# Mutations in an antibody Fv modelled against bovine NFATC1

The starting design was an antibody Fv, made of heavy-chain and light-chain variable domains, that could not be placed reliably on its target, nuclear factor of activated T-cells, cytoplasmic 1 (NFATC1) from Bos taurus. All structures and outcomes were computed rather than measured, with each effect resting on how a structure prediction model scored the interface.

Target sequence: PSLPALDWQLPSHSGPYELRIEVQPKSHHRAHYETEGSRGAVKASAGGHPSVQLHGYVESEPLTLQLFIGTADDRLLRPHAFYQVHRITGKTVSTASHEAVVCSTKVLEIPLLPENNMRATIDCAGILKLRNSDIELRKGETDIGRKNTRVRLVFRVHIPQPNGRTLSLQVASNPIECSQRSA

Starting design: VH: QVQLQESGPGLVKPSETLSLTCTVSGGSISSYYVHWVRQAPGKGLEWLGVIYYSGDTDYNDPFTSRLTISVDTSKNQFSLKLSSVTAADTAVYYCARGYRYDWSGYFDYWGQGTLVTVSS VL: EIVLTQSPDFQSVTPKEKVTITCRASQSIGSSIHWYQQKPDQSPKLLIKYASQSFSGIPSRFSGSGSGTDFTLTINSLEAEDAATYYCHQSSSLPYTFGQGTKLEIK

Residues are numbered sequentially along each chain, not by an antibody numbering scheme.

## 1. Heavy-chain D56S/D61T/G98V

Heavy-chain D56S/D61T/G98V scored as poorly as the starting design. The mutations removed negative charges from CDR-H2 and the framework and put a branched side chain in CDR-H3. The Fv still had no dependable position on the target, and the starting design was kept.

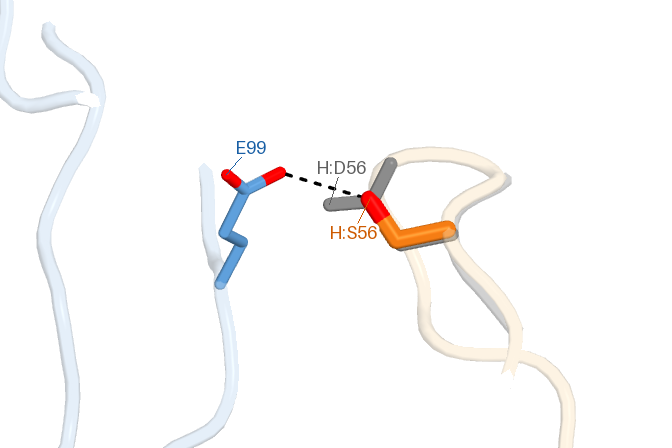
Heavy-chain D56S near target Glu99, with the old binder laid onto the new pose, the old side chain in gray, the new one in orange and the target residue in blue. Each close-up shows one of several predicted models, with close polar atoms joined by dashes; the description keeps to bonds found in a majority of the models.

## 2. Heavy-chain Y101L

Heavy-chain Y101L left the design no more likely to bind, by the model. Exchanging an aromatic side chain in CDR-H3 for an aliphatic one produced no defined interface, and the mutation was dropped.

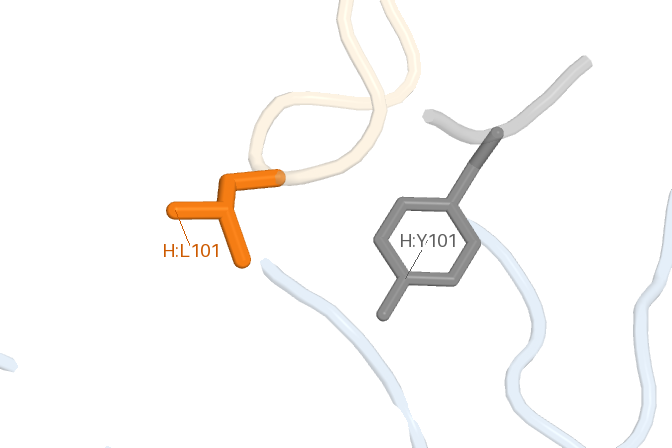
Heavy-chain Y101L, with the old binder laid onto the new pose and no target residue close enough to draw.

## 3. Heavy-chain D61T

Heavy-chain D61T was predicted to boost binding greatly. The Fv now took a definite position, with this framework threonine resting against target Lys91. Threonine may suit the aliphatic stem of the lysine, although that contact hardly explains so large a gain. The same mutation had not helped in trial 1, which suggested that D56S, G98V or both had cancelled its benefit. D61T was carried forward.

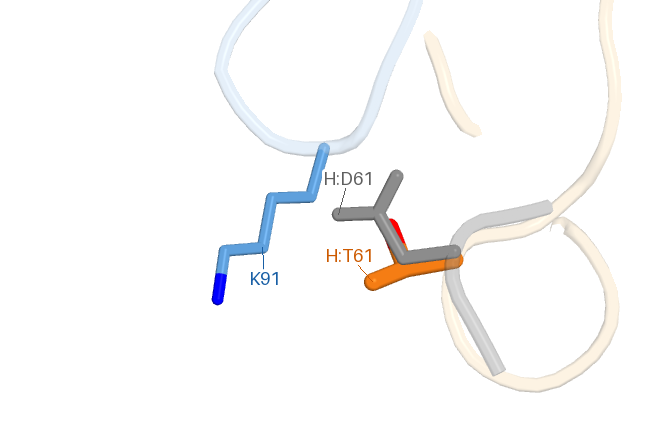
Heavy-chain D61T beside target Lys91, with the old binder laid onto the new pose.

## 4. Heavy-chain D56S, light-chain Y50W

Heavy-chain D56S with light-chain Y50W scored far below the best design so far. Heavy-chain Asp56 had lain against target Arg87 and His98 and formed a hydrogen bond to the backbone of target Glu99, while light-chain Tyr50 in CDR-L2 had packed against target Glu115. The variant could not be placed reliably and was discarded. Serine may have been too short to keep the contacts, or tryptophan too bulky for its site.

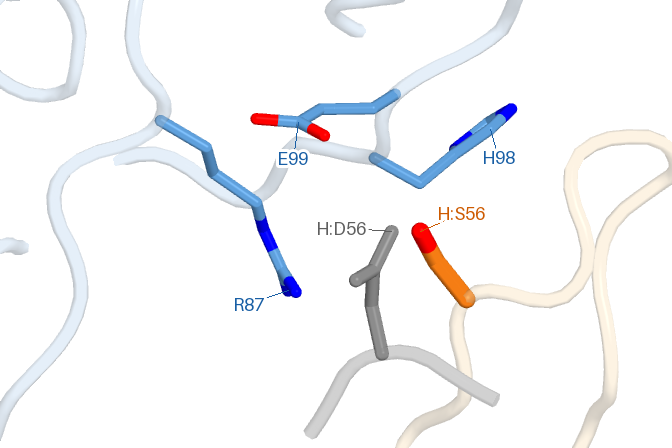
Heavy-chain D56S with target Arg87, His98 and Glu99.

## 5. Heavy-chain D56S/Y106R

With heavy-chain D56S/Y106R, the design was predicted to bind far worse. Its orientation became uncertain, and neither mutation was kept. Heavy-chain Tyr106 had made no consistent target contact, so losing the Asp56 contacts was the more direct explanation, but a new charge within CDR-H3 could also have disturbed that loop.

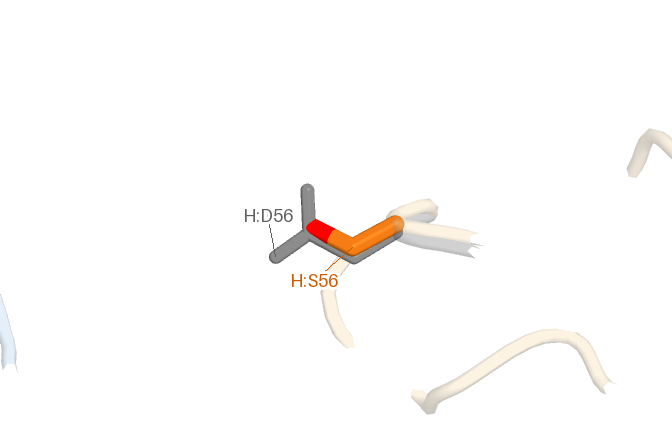
Heavy-chain D56S, with the old binder laid onto the new pose and no target residue within drawing range.

## 6. Heavy-chain D56S, light-chain Y96W

The pairing of heavy-chain D56S and light-chain Y96W was inferior by the score and was set aside. Light-chain Tyr96 in CDR-L3 had only grazed target Ala96. With a larger ring there and serine in place of heavy-chain Asp56, no well-defined complex remained.

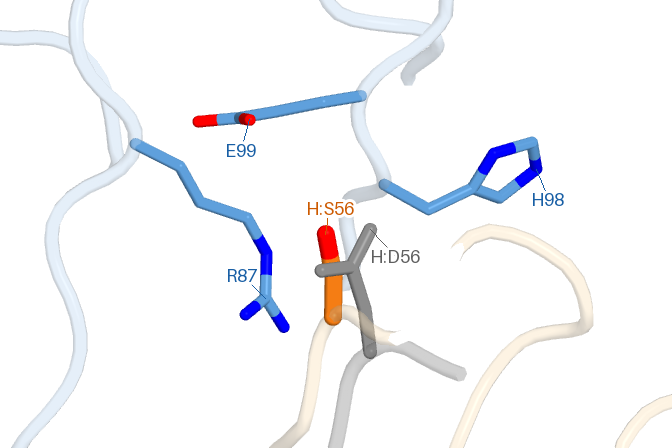
Heavy-chain D56S beside target Arg87, His98 and Glu99.

## 7. Heavy-chain Y33H/D56S

Heavy-chain Y33H/D56S made the design far less likely to bind, by the model. Heavy-chain Tyr33 in CDR-H1 had both packed against target His98 and hydrogen-bonded to it. Both mutations therefore put smaller side chains around the same target histidine, which may be why the Fv lost its footing. They were not retained.

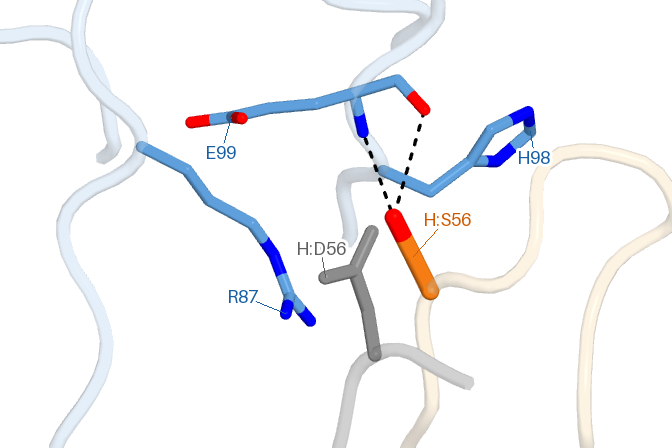
Target Arg87, His98 and Glu99 around heavy-chain D56S.

## 8. Heavy-chain D56S/Y101S

Heavy-chain D56S/Y101S was probably inferior by the score. Heavy-chain Tyr101 had made only glancing contact with target Pro62, so Asp56 appeared to have more to lose. The variant had no trustworthy placement from which to read new contacts, and the design carrying D61T alone remained the best so far.

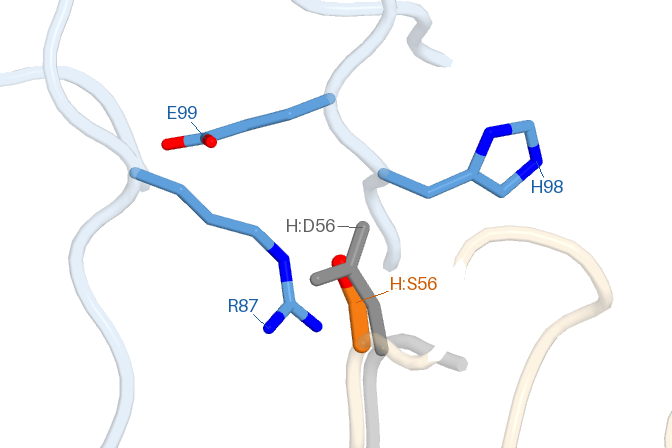
The heavy-chain D56S site with target Arg87, His98 and Glu99.

## 9. Heavy-chain Y101S, light-chain Q53R/S92Y

Heavy-chain Y101S with light-chain Q53R/S92Y was predicted to bind far better. In CDR-L2, light-chain Gln53 had lacked a steady partner, whereas Arg53 formed a salt bridge with target Glu115. In CDR-L3, light-chain Tyr92 packed against target Asn116, which the serine had scarcely reached. Heavy-chain Ser101 brushed target Pro62, as the tyrosine had.

A complementary charge and a broader packing surface on adjacent target loop residues plausibly accounted for the gain, although no mutation was isolated. All three were carried forward.

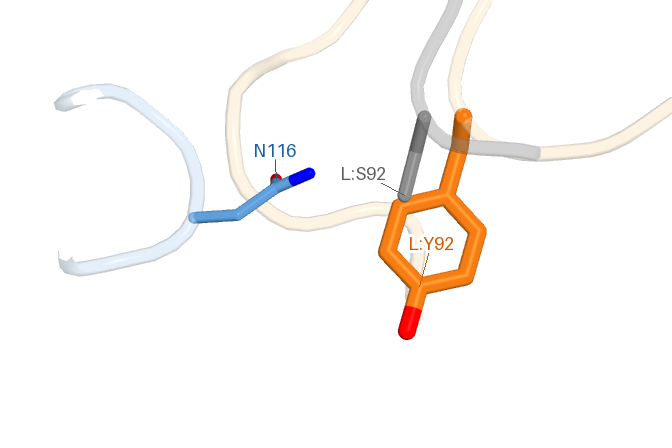
Light-chain S92Y beside target Asn116.

## 10. Heavy-chain D56S/S101Y, light-chain R53Q

Heavy-chain D56S/S101Y with light-chain R53Q was predicted to diminish binding sharply. This combination removed the charge that paired with target Glu115, shortened the side chain lying on target Arg87 and His98, and returned bulk to CDR-H3. Any of these could have unsettled the complex, which was no longer well defined, and none was kept.

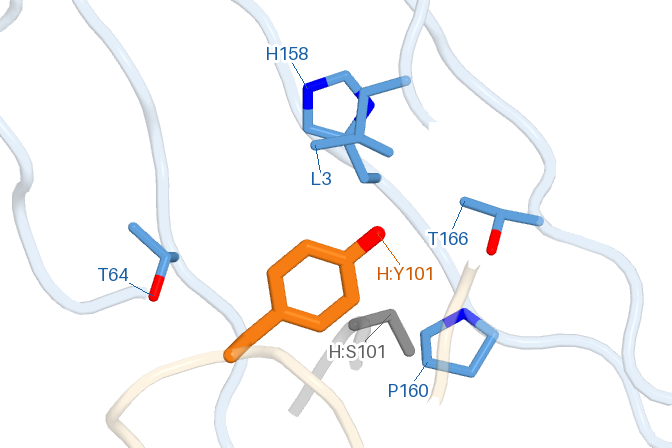
Heavy-chain S101Y with target Leu3, Thr64, His158, Pro160 and Thr166, the old binder laid onto the new pose.

## 11. Heavy-chain S101Y, light-chain Y92S/L94Y

The variant with heavy-chain S101Y and light-chain Y92S/L94Y scored far below the best design so far. Light-chain Leu94 had packed against target Ser94, with a hydrogen bond joining their backbones. A tyrosine may have crowded this close approach, while Y92S removed the ring that had rested on target Asn116. No reliable arrangement remained to separate these effects from that of S101Y, and the variant was dropped.

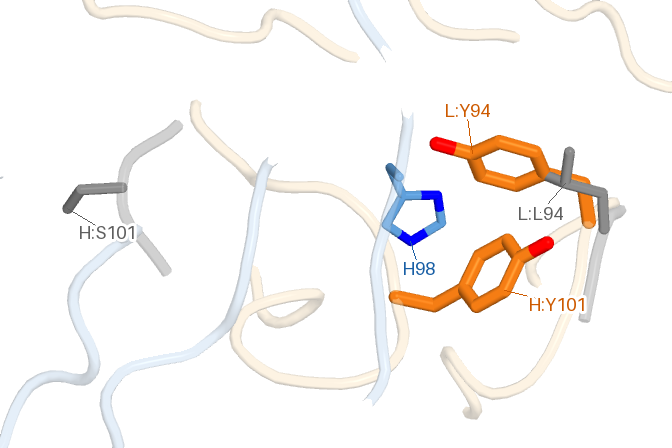
Light-chain L94Y and heavy-chain S101Y with target His98, the old binder laid onto the new pose.

## 12. Light-chain R53K/S91Y/Y96W

Light-chain R53K/S91Y/Y96W was predicted to bind worse and was not adopted. Unlike the serine it replaced, light-chain Tyr91 packed against target Leu113 and Glu115 and hydrogen-bonded to the latter. However, light-chain Lys53 lost the salt bridge and only skimmed target Ser60, and light-chain Trp96 gave up the faint contact with target Ala96. The losses apparently outweighed the gain, and positive charge alone did not seem to reproduce the reach and geometry of arginine.

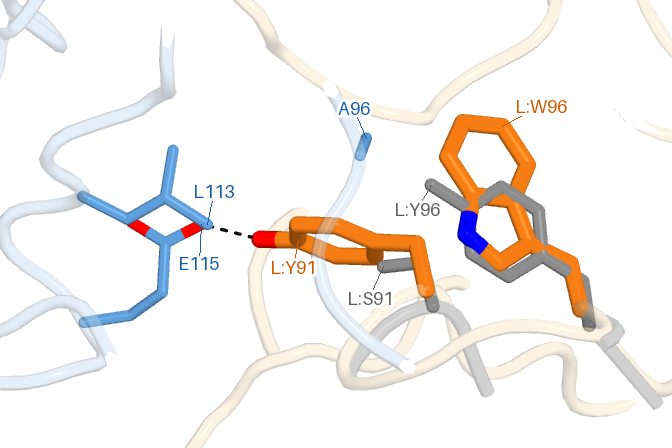
Light-chain S91Y/Y96W with target Ala96, Leu113 and Glu115.

## 13. Heavy-chain S104R

By the model, heavy-chain S104R left the design far less likely to bind. Ser104 in CDR-H3 had no persistent target contact, yet with arginine there the Fv could not be positioned with confidence. The contacts did not explain this result, and the best design so far was unchanged.

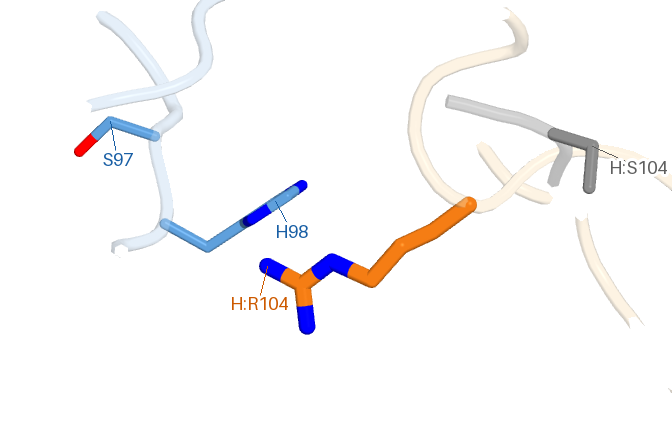
Heavy-chain S104R with target Ser97 and His98, the old binder laid onto the new pose.

## 14. Heavy-chain Y99G/S104R, light-chain S32N/R53K

Heavy-chain Y99G/S104R with light-chain S32N/R53K probably scored below the best design so far. Neither heavy-chain position engaged the target steadily before or after. In CDR-L1, light-chain Asn32 kept the serine's marginal contacts with target Glu115 and Asn116 and also grazed target Leu113. Light-chain Lys53 again formed no salt bridge, merely brushing target Ser60 and Glu115.

Elsewhere, light-chain Ser31 gained packing against target Glu115, but heavy-chain Thr61 lost its packing against target Lys91, as did light-chain Tyr92 and Ser93 against target Asn116 and Ser94, respectively. These scattered changes suggested a shifted interface, and the mutations were not kept.

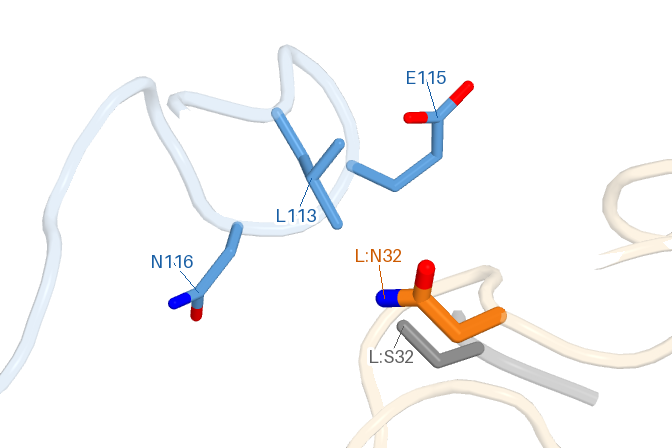
Light-chain S32N with target Leu113, Glu115 and Asn116.

## 15. Heavy-chain S104R/G105A, light-chain S91Y

Heavy-chain S104R/G105A with light-chain S91Y was superior by the score. None of the replaced residues had been in steady contact with the target. Heavy-chain Arg104 now hydrogen-bonded to the backbone of target Ser60, lay against target Pro62 and formed a salt bridge with target Glu115. Light-chain Tyr91 packed against target Leu113 and Glu115 and hydrogen-bonded to the glutamate, on which light-chain Tyr50 no longer rested.

Heavy-chain Ala105 had no steady target contact, but may have restricted the shape of CDR-H3. Because S104R alone had scored far lower, the arginine apparently needed G105A, S91Y or both. All three mutations were retained.

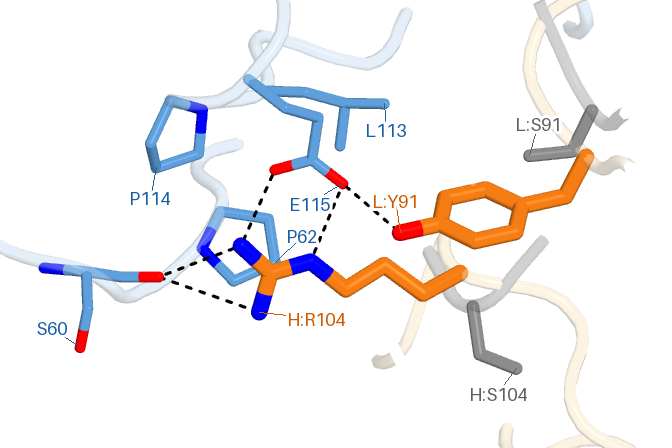
Heavy-chain S104R and light-chain S91Y with target Ser60, Pro62, Leu113, Pro114 and Glu115.

## The final design

The design from trial 15 was the best overall. It carried heavy-chain D61T/Y101S/S104R/G105A and light-chain Q53R/S91Y/S92Y, had a confidently modelled interface, and was predicted to bind far better than the starting design.

Final design: VH: QVQLQESGPGLVKPSETLSLTCTVSGGSISSYYVHWVRQAPGKGLEWLGVIYYSGDTDYNTPFTSRLTISVDTSKNQFSLKLSSVTAADTAVYYCARGYRSDWRAYFDYWGQGTLVTVSS VL: EIVLTQSPDFQSVTPKEKVTITCRASQSIGSSIHWYQQKPDQSPKLLIKYASRSFSGIPSRFSGSGSGTDFTLTINSLEAEDAATYYCHQYYSLPYTFGQGTKLEIK

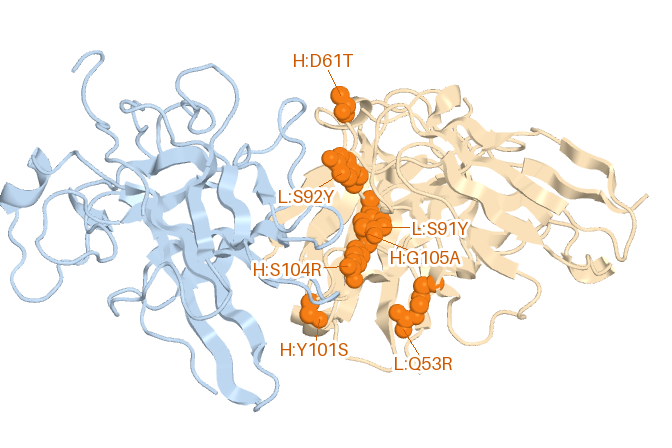
The whole final complex, with the target in pale blue, the binder in pale orange and the side chains that differ from the start as orange spheres.

## What the predictions favored

On the target strands around His98, the predictions favored aromatic side chains that can also form hydrogen bonds. Heavy-chain Tyr33, Tyr52 and Tyr53 packed against that histidine, with Tyr33 hydrogen-bonding to it and Tyr53 to target Glu109. Heavy-chain Trp103 covered target Ala96, His98, Glu109, Ile110 and Pro111 and hydrogen-bonded to target Thr64. Target Arg87 was met by acidic residues, packing against heavy-chain Asp56 and forming a salt bridge with heavy-chain Asp58, and by a hydrogen bond from the heavy-chain Thr57 backbone. Of these binder positions, only 33 and 56 were varied.

On the target loop from Leu113 to Asn116, the favored side chains were arginines at light-chain 53 and heavy-chain 104 and tyrosines at light-chain 91 and 92. Each arginine paired with target Glu115 when adopted, although only Arg104 was among the main final contacts. The predictions also favored threonine over aspartate at heavy-chain 61, and retaining light-chain Leu94 against target Ser94 and Ala96.

They disfavored heavy-chain S104R on its own. Heavy-chain D56S never appeared in an improved design, even though Asp56 sat near the like charge of target Glu99. Lysine at light-chain 53, histidine at heavy-chain 33 and larger aromatic side chains at light-chain 50, 94 and 96 also occurred only in designs that were not kept. Like D56S, these were tested only in combination, so the case for avoiding each remains an inference.